# Interface mutations in an antibody Fv against a cyanobacterial RmlD-like protein

The starting design is an antibody Fv modelled against an RmlD-like substrate binding domain-containing protein from Cyanobacteriota, where it sits across a helical surface and an adjoining strand. All structures and binding outcomes are computational estimates, and none has been measured.

Starting design: VH: QVQLQESGPGLVKPSETLSLTCTVSGFSITRYQWHWVRQAPGKGLEWLGVIHVGGGTIYNTPFTSRLTISVDTSKNQFSLKLSSVTAADTAVYYCARRKNLAFDHWGQGTLVTVSS VL: EIVLTQSPDFQSVTPKEKVTITCRASQSVFSTLHWYQQKPDQSPKLLIKHASTLVSGIPSRFSGSGSGTDFTLTINSLEAEDAATYYCQQYFDIPVTFGQGTKLEIK

Target: MLYPQVTICRMPLMFGTAPAQSSRFIQPFIRVLRSHQPLALFTDEWRTPVSATTAAQGLLLALNHPGELFHLGGKERISRYQFGQLMAESLHLPTELIQPARQQDVPMAAPRPQDVSLDSSKAFSLGYNPPSLQTQLQALQGQV

Co-folded model of the target and the binder:
């Protein structure tokens, strides 16, 4: 019985080609930009996103390390605004429609966490090697 | 072809308001993001702010209390007002168009001197 | 804010020589780094966008390279008309920032 040897992976915000809105954060952005509508993105929300393909590679690596906890975030800490600009550039979408905003300047019923980035250095030291976000986003060209 | 041209007074007294207009030809002003950049004599380029599609503005931090950027779509113009000027505001002022994260078109620039 | 630091601040150069100017960003801007040429009493002119893409109408002696934090502008055979000040610029994040400039003069 190997249940005390369970490996636990903490997953980052992920993006990919899947159509399901609940598991992908870029599809609403792409739809808004393709509709030629303004897209306001927060400059003060931080994440370490990866593609679903990259995350899957990390999970396969984690199978070789029973009884451990891994964070499988990307190597780049990026704001929503920075990500949106990089995404639009990589997918040839109109960057002119992306506008910066600050979460702290928007009235909200409850505050949201500003920084949910992951420190994944343990996974990196064991061979998890996410490509640059630009590379990961460019791989989606024609698929989203 | 896109052209931008700055206009306004070249001399402004300290404590008064510097006011400039950029006239855009060849493109609709509603299609892009429009910027003001300045350059003090012998110094580098300093970004002042932007007006976005829909009229929203973002200003560089040192200018948030003094700077107003506005647009007049009927005249295809956008404008800059900088209040409470000092000699440190003496500069050449440029308007510029942003495309794909770069400034691909610039006005010719207009020197504004703040002198008592 | 993302600080861009250019090197050198000033360089006196001989025509036909190769010139290299560097720009270092305080944090990664990926490839969203642009280069401008400004001749005396003129507005800046976009030379290279997105680190390495030469703008239409710019002579092929100009090239750009780099990604992340370290970027280079190269003039492979300097012409007299290339005497100007060169600026790097990023708009990966607000505020928009420029390098302090590199002035090239002809010997």
């Amino acid at each position: 019985m190997l249940y005390p040897q369970v490996t636990i992976c903490r997953m980052p915000l992920m993006f990919g080609t899947a159509p399901a809105q609940s598991s992908r954060f870029i599809q609403p952005f792409i739809r808004v930009l393709r509709s030629h509508q303004p897209l306001a993105l927060f400059t003060d929300e931080w994440r370490t996103p990866v593609s679903a393909t990259t995350a899957a590679q990390g999970l396969l690596l984690a199978l070789n390390h029973p009884g451990e906890l891994f964070h499988l975030g990307g190597k780049e800490r990026i704001s929503r605004y920075q990500f949106g600009q990089l995404m639009a550039e990589s997918l040839h979408l109109p960057t002119e429609l992306i506008q910066p905003a600050r979460q702290q300047d928007v009235p909200m019923a409850a505050p949201r966490p500003q920084d949910v980035s992951l420190d994944s250095s343990k996974a990196f030291s064991l061979g998890y090697n996410p490509p640059s976000l630009q590379t990961q986003l460019q791989a989606l060209q024609g698929q989203v | 072809q896109v052209q931008l041209q700055e206009s306004g007074p070249g001399l402004v007294k300290p404590s008064e308001t510097l006011s400039l207009t950029c006239t855009v030809s060849g493109f609709s002003i509603t299609r892009y993001q429009w910027h003001w950049v300045r350059q003090a004599p012998g110094k580098g380029l300093e970004w002042l702010g932007v007006i976005h599609v829909g009229g929203g503005t973002i200003y560089n931090t040192p200018f948030t209390s003094r700077l107003t950027i506005s647009v007049d779509t009927s005249k295809n113009q956008f404008s800059l007002k900088l209040s409470s000027v000092t000699a440190a505001d003496t500069a050449v002022y440029y308007c510029a168009r942003r495309k794909n994260l770069a400034f691909d078109h610039w006005g010719q620039g207009t020197l504004v001197t703040v002198s008592s | 804010e993302i600080v861009l630091t250019q090197s050198p601040d000033f360089q006196s150069v001989t025509p036909k020589e190769k010139v290299t100017i560097t720009c270092r960003a305080s944090q990664s801007v990926f490839s969203t780094l642009h280069w401008y040429q400004q001749k005396p009493d003129q507005s800046p002119k976009l030379l290279i966008k997105h680190a390495s893409t030469l703008v239409s109408g710019i002579p092929s002696r100009f090239s750009g390279s780099g990604s992340g934090t370290d970027f280079t502008l190269t003039i492979n055979s300097l012409e007299a008309e290339d005497a100007a000040t060169y600026y790097c610029q990023q708009y990966f994040d607000i505020p928009v920032t420029f390098g302090q400039g590199t002035k090239l003069e002809i010997k």

Binder residues are marked HC (heavy chain) or LC (light chain) and numbered sequentially along each chain. The HC covers target residues Thr95 to Pro100 and reaches Gln85. The LC lies along the target helix bearing Tyr81, Gln82, Gln85, Leu86 and Glu89, with further contacts at Glu76, Ile78, Pro100 and Gln134.

## The strand and the neighbouring helices

The first mutant carries HC H52F, at a CDR-H2 histidine that rests against target Gln99 and Pro100. Engineered into the starting design, the mutation is predicted to tighten binding greatly, and this mutant becomes the running best. Phenylalanine keeps both contacts, HC Arg98 engages target Thr95 more fully, and LC Phe92 loses a backbone hydrogen bond to target Gln85. A nonpolar ring probably suits the proline surface better than imidazole does.

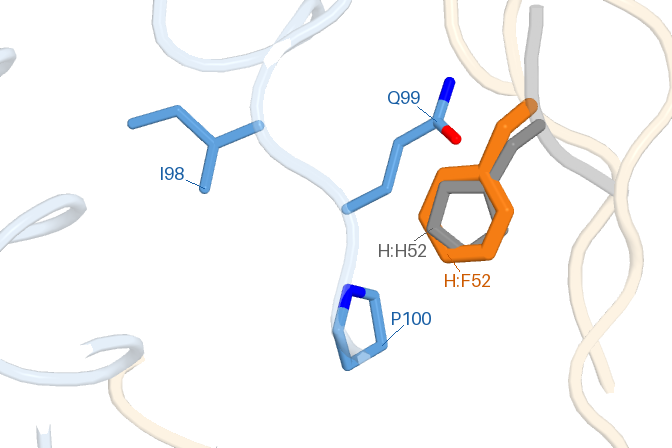
HC H52F beside target Ile98, Gln99 and Pro100, with the old side chain in gray, the new one in orange and target residues in blue. Only one of the repeated predictions is pictured each time, with dashes for its possible hydrogen bonds; some don't hold up in repeat predictions, and the text doesn't count them.

LC D93Q lengthens a CDR-L3 aspartate that both packs against and hydrogen-bonds to target Gln82. If this mutation is made, binding is expected to be much poorer, so the aspartate stays. Glutamine keeps the hydrogen bond but loses the packing, although LC Phe92 regains its bond to target Gln85. The longer side chain may fit this close approach badly.

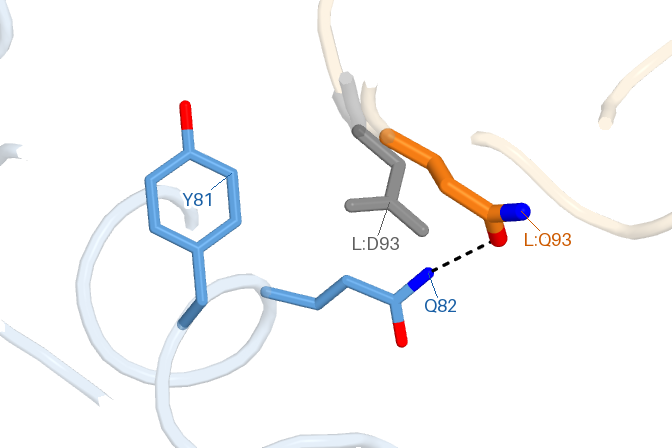
LC D93Q beside target Tyr81 and Gln82.

HC R98S shortens a CDR-H3 arginine that hydrogen-bonds to target Gln85 and Thr95 and lies against Thr95 and Glu96. Relative to the running best, the mutant is predicted to bind far worse and is set aside. It cannot be placed reliably on the target, so its contacts are unknown. Loss of side-chain length, positive charge or both is a plausible cause.

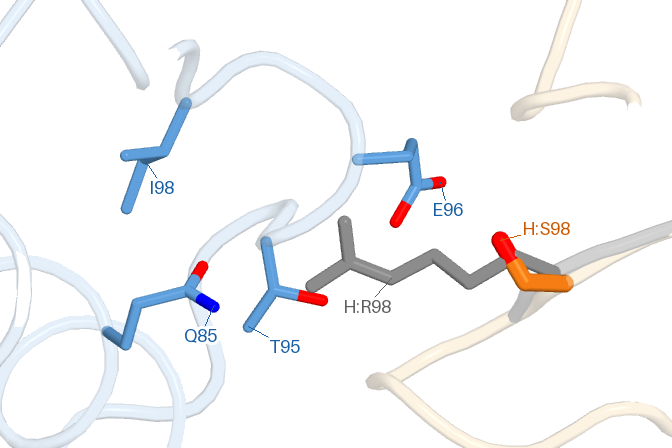
HC R98S, overlaid on the earlier design's pose, with target Gln85, Thr95, Glu96 and Ile98.

The next mutant combines LC F30I, S31L and F92Y. In CDR-L1, LC Phe30 touches target Glu76, Ile78, Leu86 and Leu133, and LC Ser31 hydrogen-bonds to target Gln134; in CDR-L3, LC Phe92 meets target Ile78 and Gln82. Modelled engagement of the target wanes sharply, and the set is dropped. The bound arrangement is uncertain. Removing a ring at position 30 and a hydroxyl at 31 could both be costly, but this mutant cannot separate the three effects.

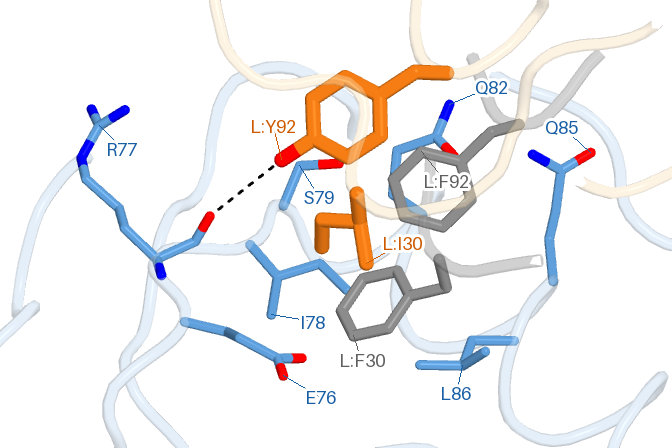
LC F92Y and F30I with target residues including Glu76, Ile78, Gln82 and Leu86.

LC F92Y alone adds a hydroxyl to the ring facing target Ile78 and Gln82. Introduced into the running best, it loosens predicted binding greatly and is not kept. Tyrosine retains both contacts and adds a hydrogen bond to target Gln82, while LC Phe30 loses touch with target Ile78. The hydroxyl may crowd a partly hydrophobic site at a cost that the new bond does not repay.

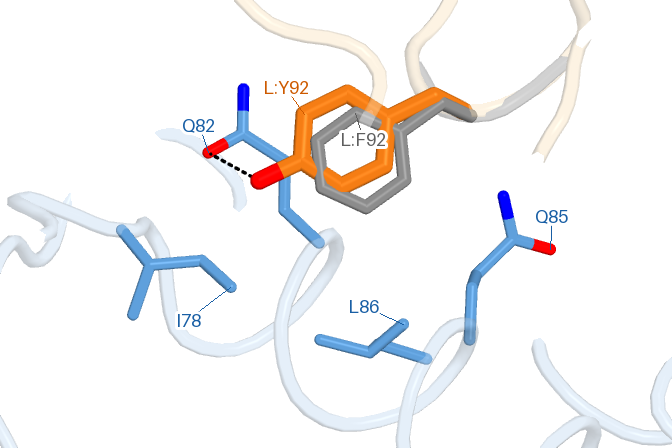
LC F92Y among target Ile78, Gln82, Gln85 and Leu86.

## Target Pro100 and the surface around Gln85

HC I58F places an aromatic ring where a CDR-H2 isoleucine touches target Pro100. With this mutation, binding is expected to be better, and it is carried forward. Phenylalanine lies against the same proline, and LC Ile94 picks up contact with target Tyr81. HC Val53 loses its backbone hydrogen bond to target Gln99, and LC Phe30 its contact with target Ile78. A flat ring probably covers proline better than a branched chain does.

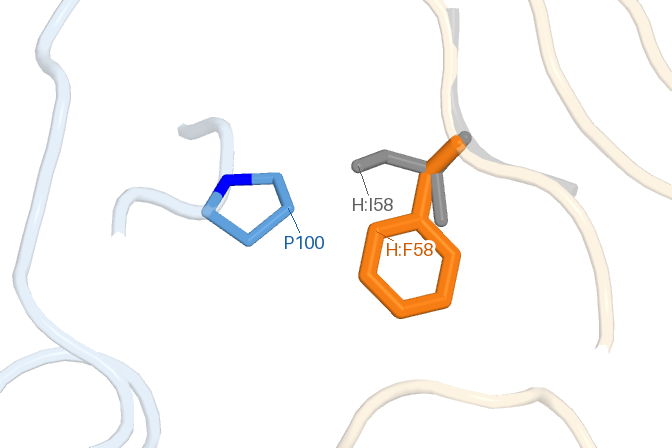
HC I58F beside target Pro100.

LC T32I, Y91G and F92L are made together. LC Thr32 has no consistent target contact, the LC Tyr91 backbone hydrogen-bonds to target Gln85, and LC Phe92 rests on target Ile78 and Gln82. Compared with the running best, the mutant is predicted to bind better, and all three mutations are kept.

LC Ile32 now reaches target Leu86, LC Gly91 only grazes target Gln85, and LC Leu92 keeps target Gln82 while LC Phe30 takes over target Ile78. HC Gln33 loses its bond to the target Ile98 backbone, and HC Arg98 leaves target Thr95. Better hydrophobic packing may outweigh these losses, although no single mutation can be credited.

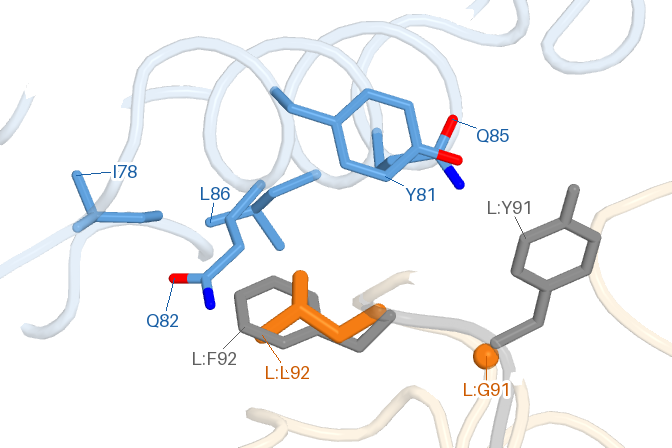
LC F92L and Y91G with target Ile78, Tyr81, Gln82, Gln85 and Leu86.

HC R98K exchanges an arginine that now only brushes target Gln85 for another basic residue. Computed engagement persists about unchanged, and arginine is retained. Lysine makes no lasting target contact. Taken with the serine result on an earlier background, this suggests that a long, positive side chain matters more than particular hydrogen bonds, perhaps by supporting the loop or complementing the acidic surface nearby.

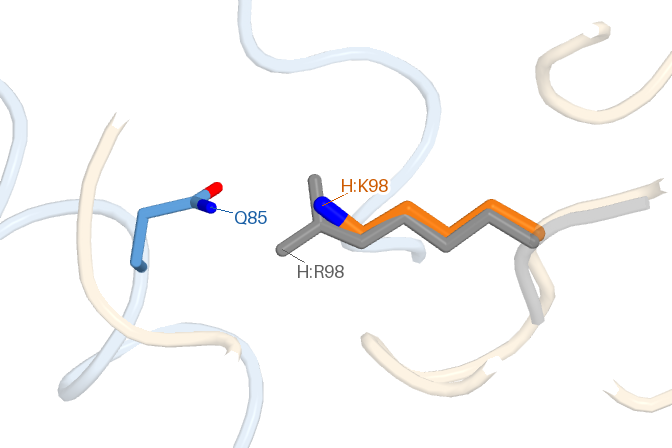
HC R98K beside target Gln85.

## The helical face and its acidic residues

LC F30M, L92G and I94T alter three hydrophobic residues at once. LC Phe30 spans target Glu76, Ile78, Leu86, Leu133 and Gln134, LC Leu92 touches target Gln82, and LC Ile94 meets target Tyr81 and Pro100. Built into the running best, the mutations are predicted to loosen binding greatly and are discarded.

LC Met30 no longer reaches target Leu133 or Gln134, LC Gly92 trades its packing for a backbone hydrogen bond to target Gln85, and LC Thr94 keeps both partners. LC Asp93 also loses its bond to target Gln82. Reduced hydrophobic coverage is a likely cause, though each mutation's share is unresolved.

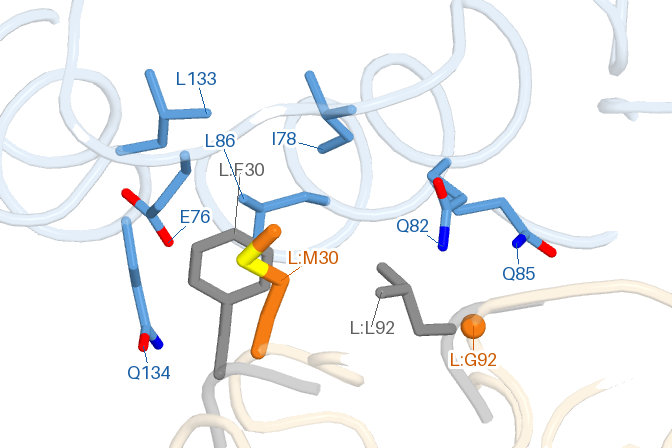
LC F30M and L92G with target residues including Ile78, Gln82, Gln85, Leu133 and Gln134.

LC D93S removes the charge from the aspartate that packs against and bonds to target Gln82. If it is made, modelled binding is comparable, and the running best stands. Serine preserves both interactions. Alongside the glutamine result, this suggests that a short polar side chain counts for more here than negative charge.

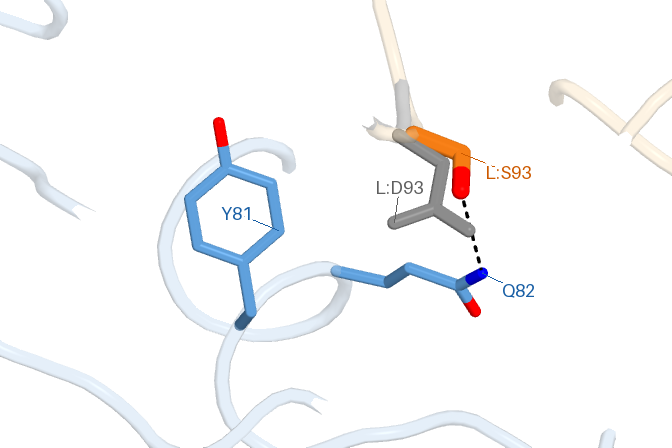
LC D93S beside target Tyr81 and Gln82.

HC Y32E, LC H50I and LC D93H replace residues that contact target Glu96, Glu89 and Gln82, respectively. Relative to the running best, this mutant is predicted to bind worse and is not adopted. In CDR-H1, HC Glu32 brings a negative charge close to target Glu96, although HC Lys99 gains a salt bridge to that residue. In CDR-L2, LC Ile50 still touches target Glu89. LC His93 bonds to target Gln82 without packing against it, as glutamine does. Both repulsion and lost packing may contribute.

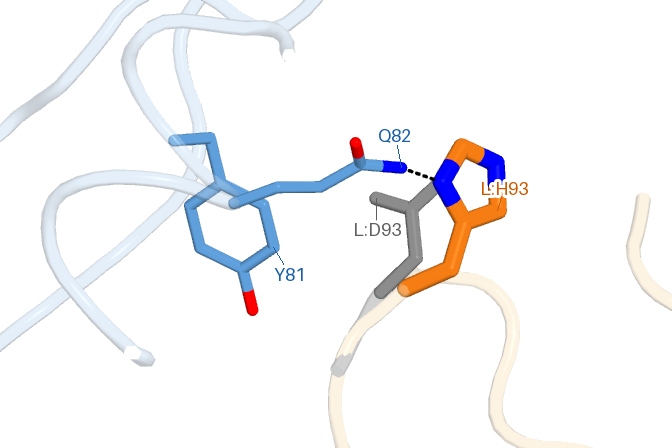
LC D93H beside target Tyr81 and Gln82.

## The CDR-H2 and CDR-L3 contacts

HC G54S adds a side chain at a CDR-H2 glycine with no stable target contact. Predicted engagement remains about the same, so glycine stays. Serine touches target Pro38 and hydrogen-bonds to target Gln99. The contacts do not explain why these additions bring no gain.

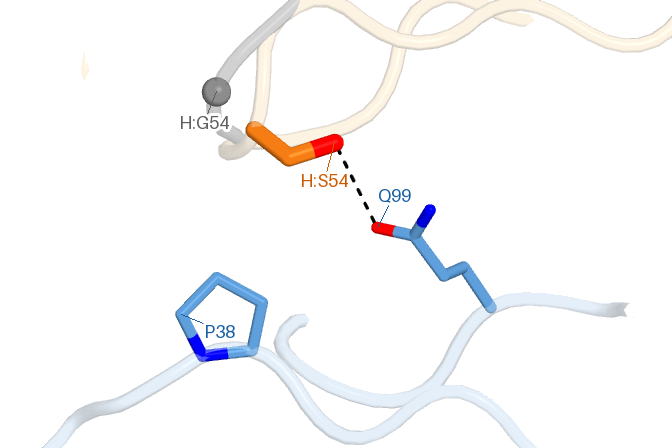
HC G54S with target Pro38 and Gln99.

HC F58H changes the ring lying against target Pro100. Engineered into the running best, it roughly preserves computed binding, and phenylalanine is kept. Histidine covers the same proline, which suggests that a flat ring matters more than hydrophobicity at this position.

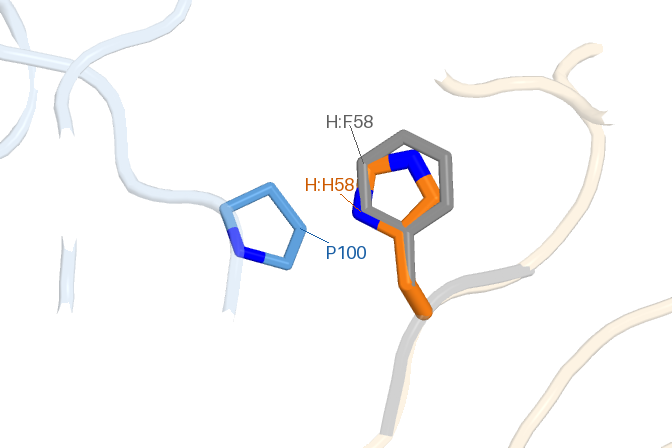
HC F58H beside target Pro100.

LC L92W enlarges the leucine that touches target Gln82. If this mutation is made, binding is expected to be far poorer, and leucine remains. Tryptophan adds contacts with target Ile78 and Leu86 and a backbone hydrogen bond to target Gln85. However, LC Phe30 loses target Ile78 and Leu133, and HC Val53 loses target Leu97. As with tyrosine, the extra bulk appears to displace LC Phe30.

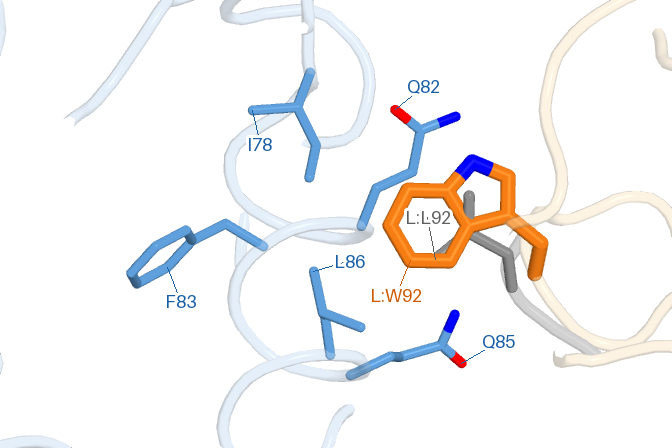
LC L92W among target Ile78, Gln82, Phe83, Gln85 and Leu86.

## The whole interface

The best design overall carries HC H52F and I58F with LC T32I, Y91G and F92L. It is predicted to bind far better than the starting design, and its interface is modelled with confidence.

Final design: VH: QVQLQESGPGLVKPSETLSLTCTVSGFSITRYQWHWVRQAPGKGLEWLGVIFVGGGTFYNTPFTSRLTISVDTSKNQFSLKLSSVTAADTAVYYCARRKNLAFDHWGQGTLVTVSS VL: EIVLTQSPDFQSVTPKEKVTITCRASQSVFSILHWYQQKPDQSPKLLIKHASTLVSGIPSRFSGSGSGTDFTLTINSLEAEDAATYYCQQGLDIPVTFGQGTKLEIK

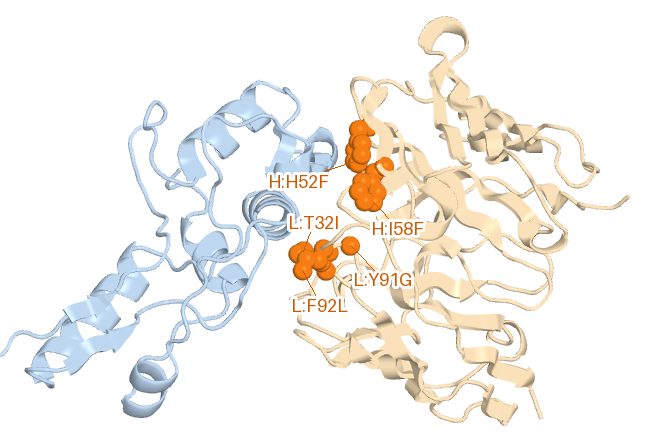
The final complex, with the target in pale blue, the binder in pale orange and side chains that differ from the start as orange spheres.

At the target strand, the predictions favor rings around Pro100: phenylalanine at HC 52, and phenylalanine or histidine at HC 58. Over target Ile78, Gln82 and Leu86, they favor a hydrophobic group of LC Phe30, Ile32 and Leu92, accompanied by LC Gly91 and supported as a combination. They also favor a short hydrogen-bonding residue, aspartate or serine, at LC 93, and a long basic one, arginine or lysine, at HC 98.

The predictions disfavor tyrosine or tryptophan at LC 92, glutamine at LC 93 and serine at HC 98. Less directly, the combined mutants argue against thinning the LC hydrophobic group or placing an acid beside target Glu96. Added contacts alone do not ensure better predicted binding, particularly when they come at the expense of LC Phe30.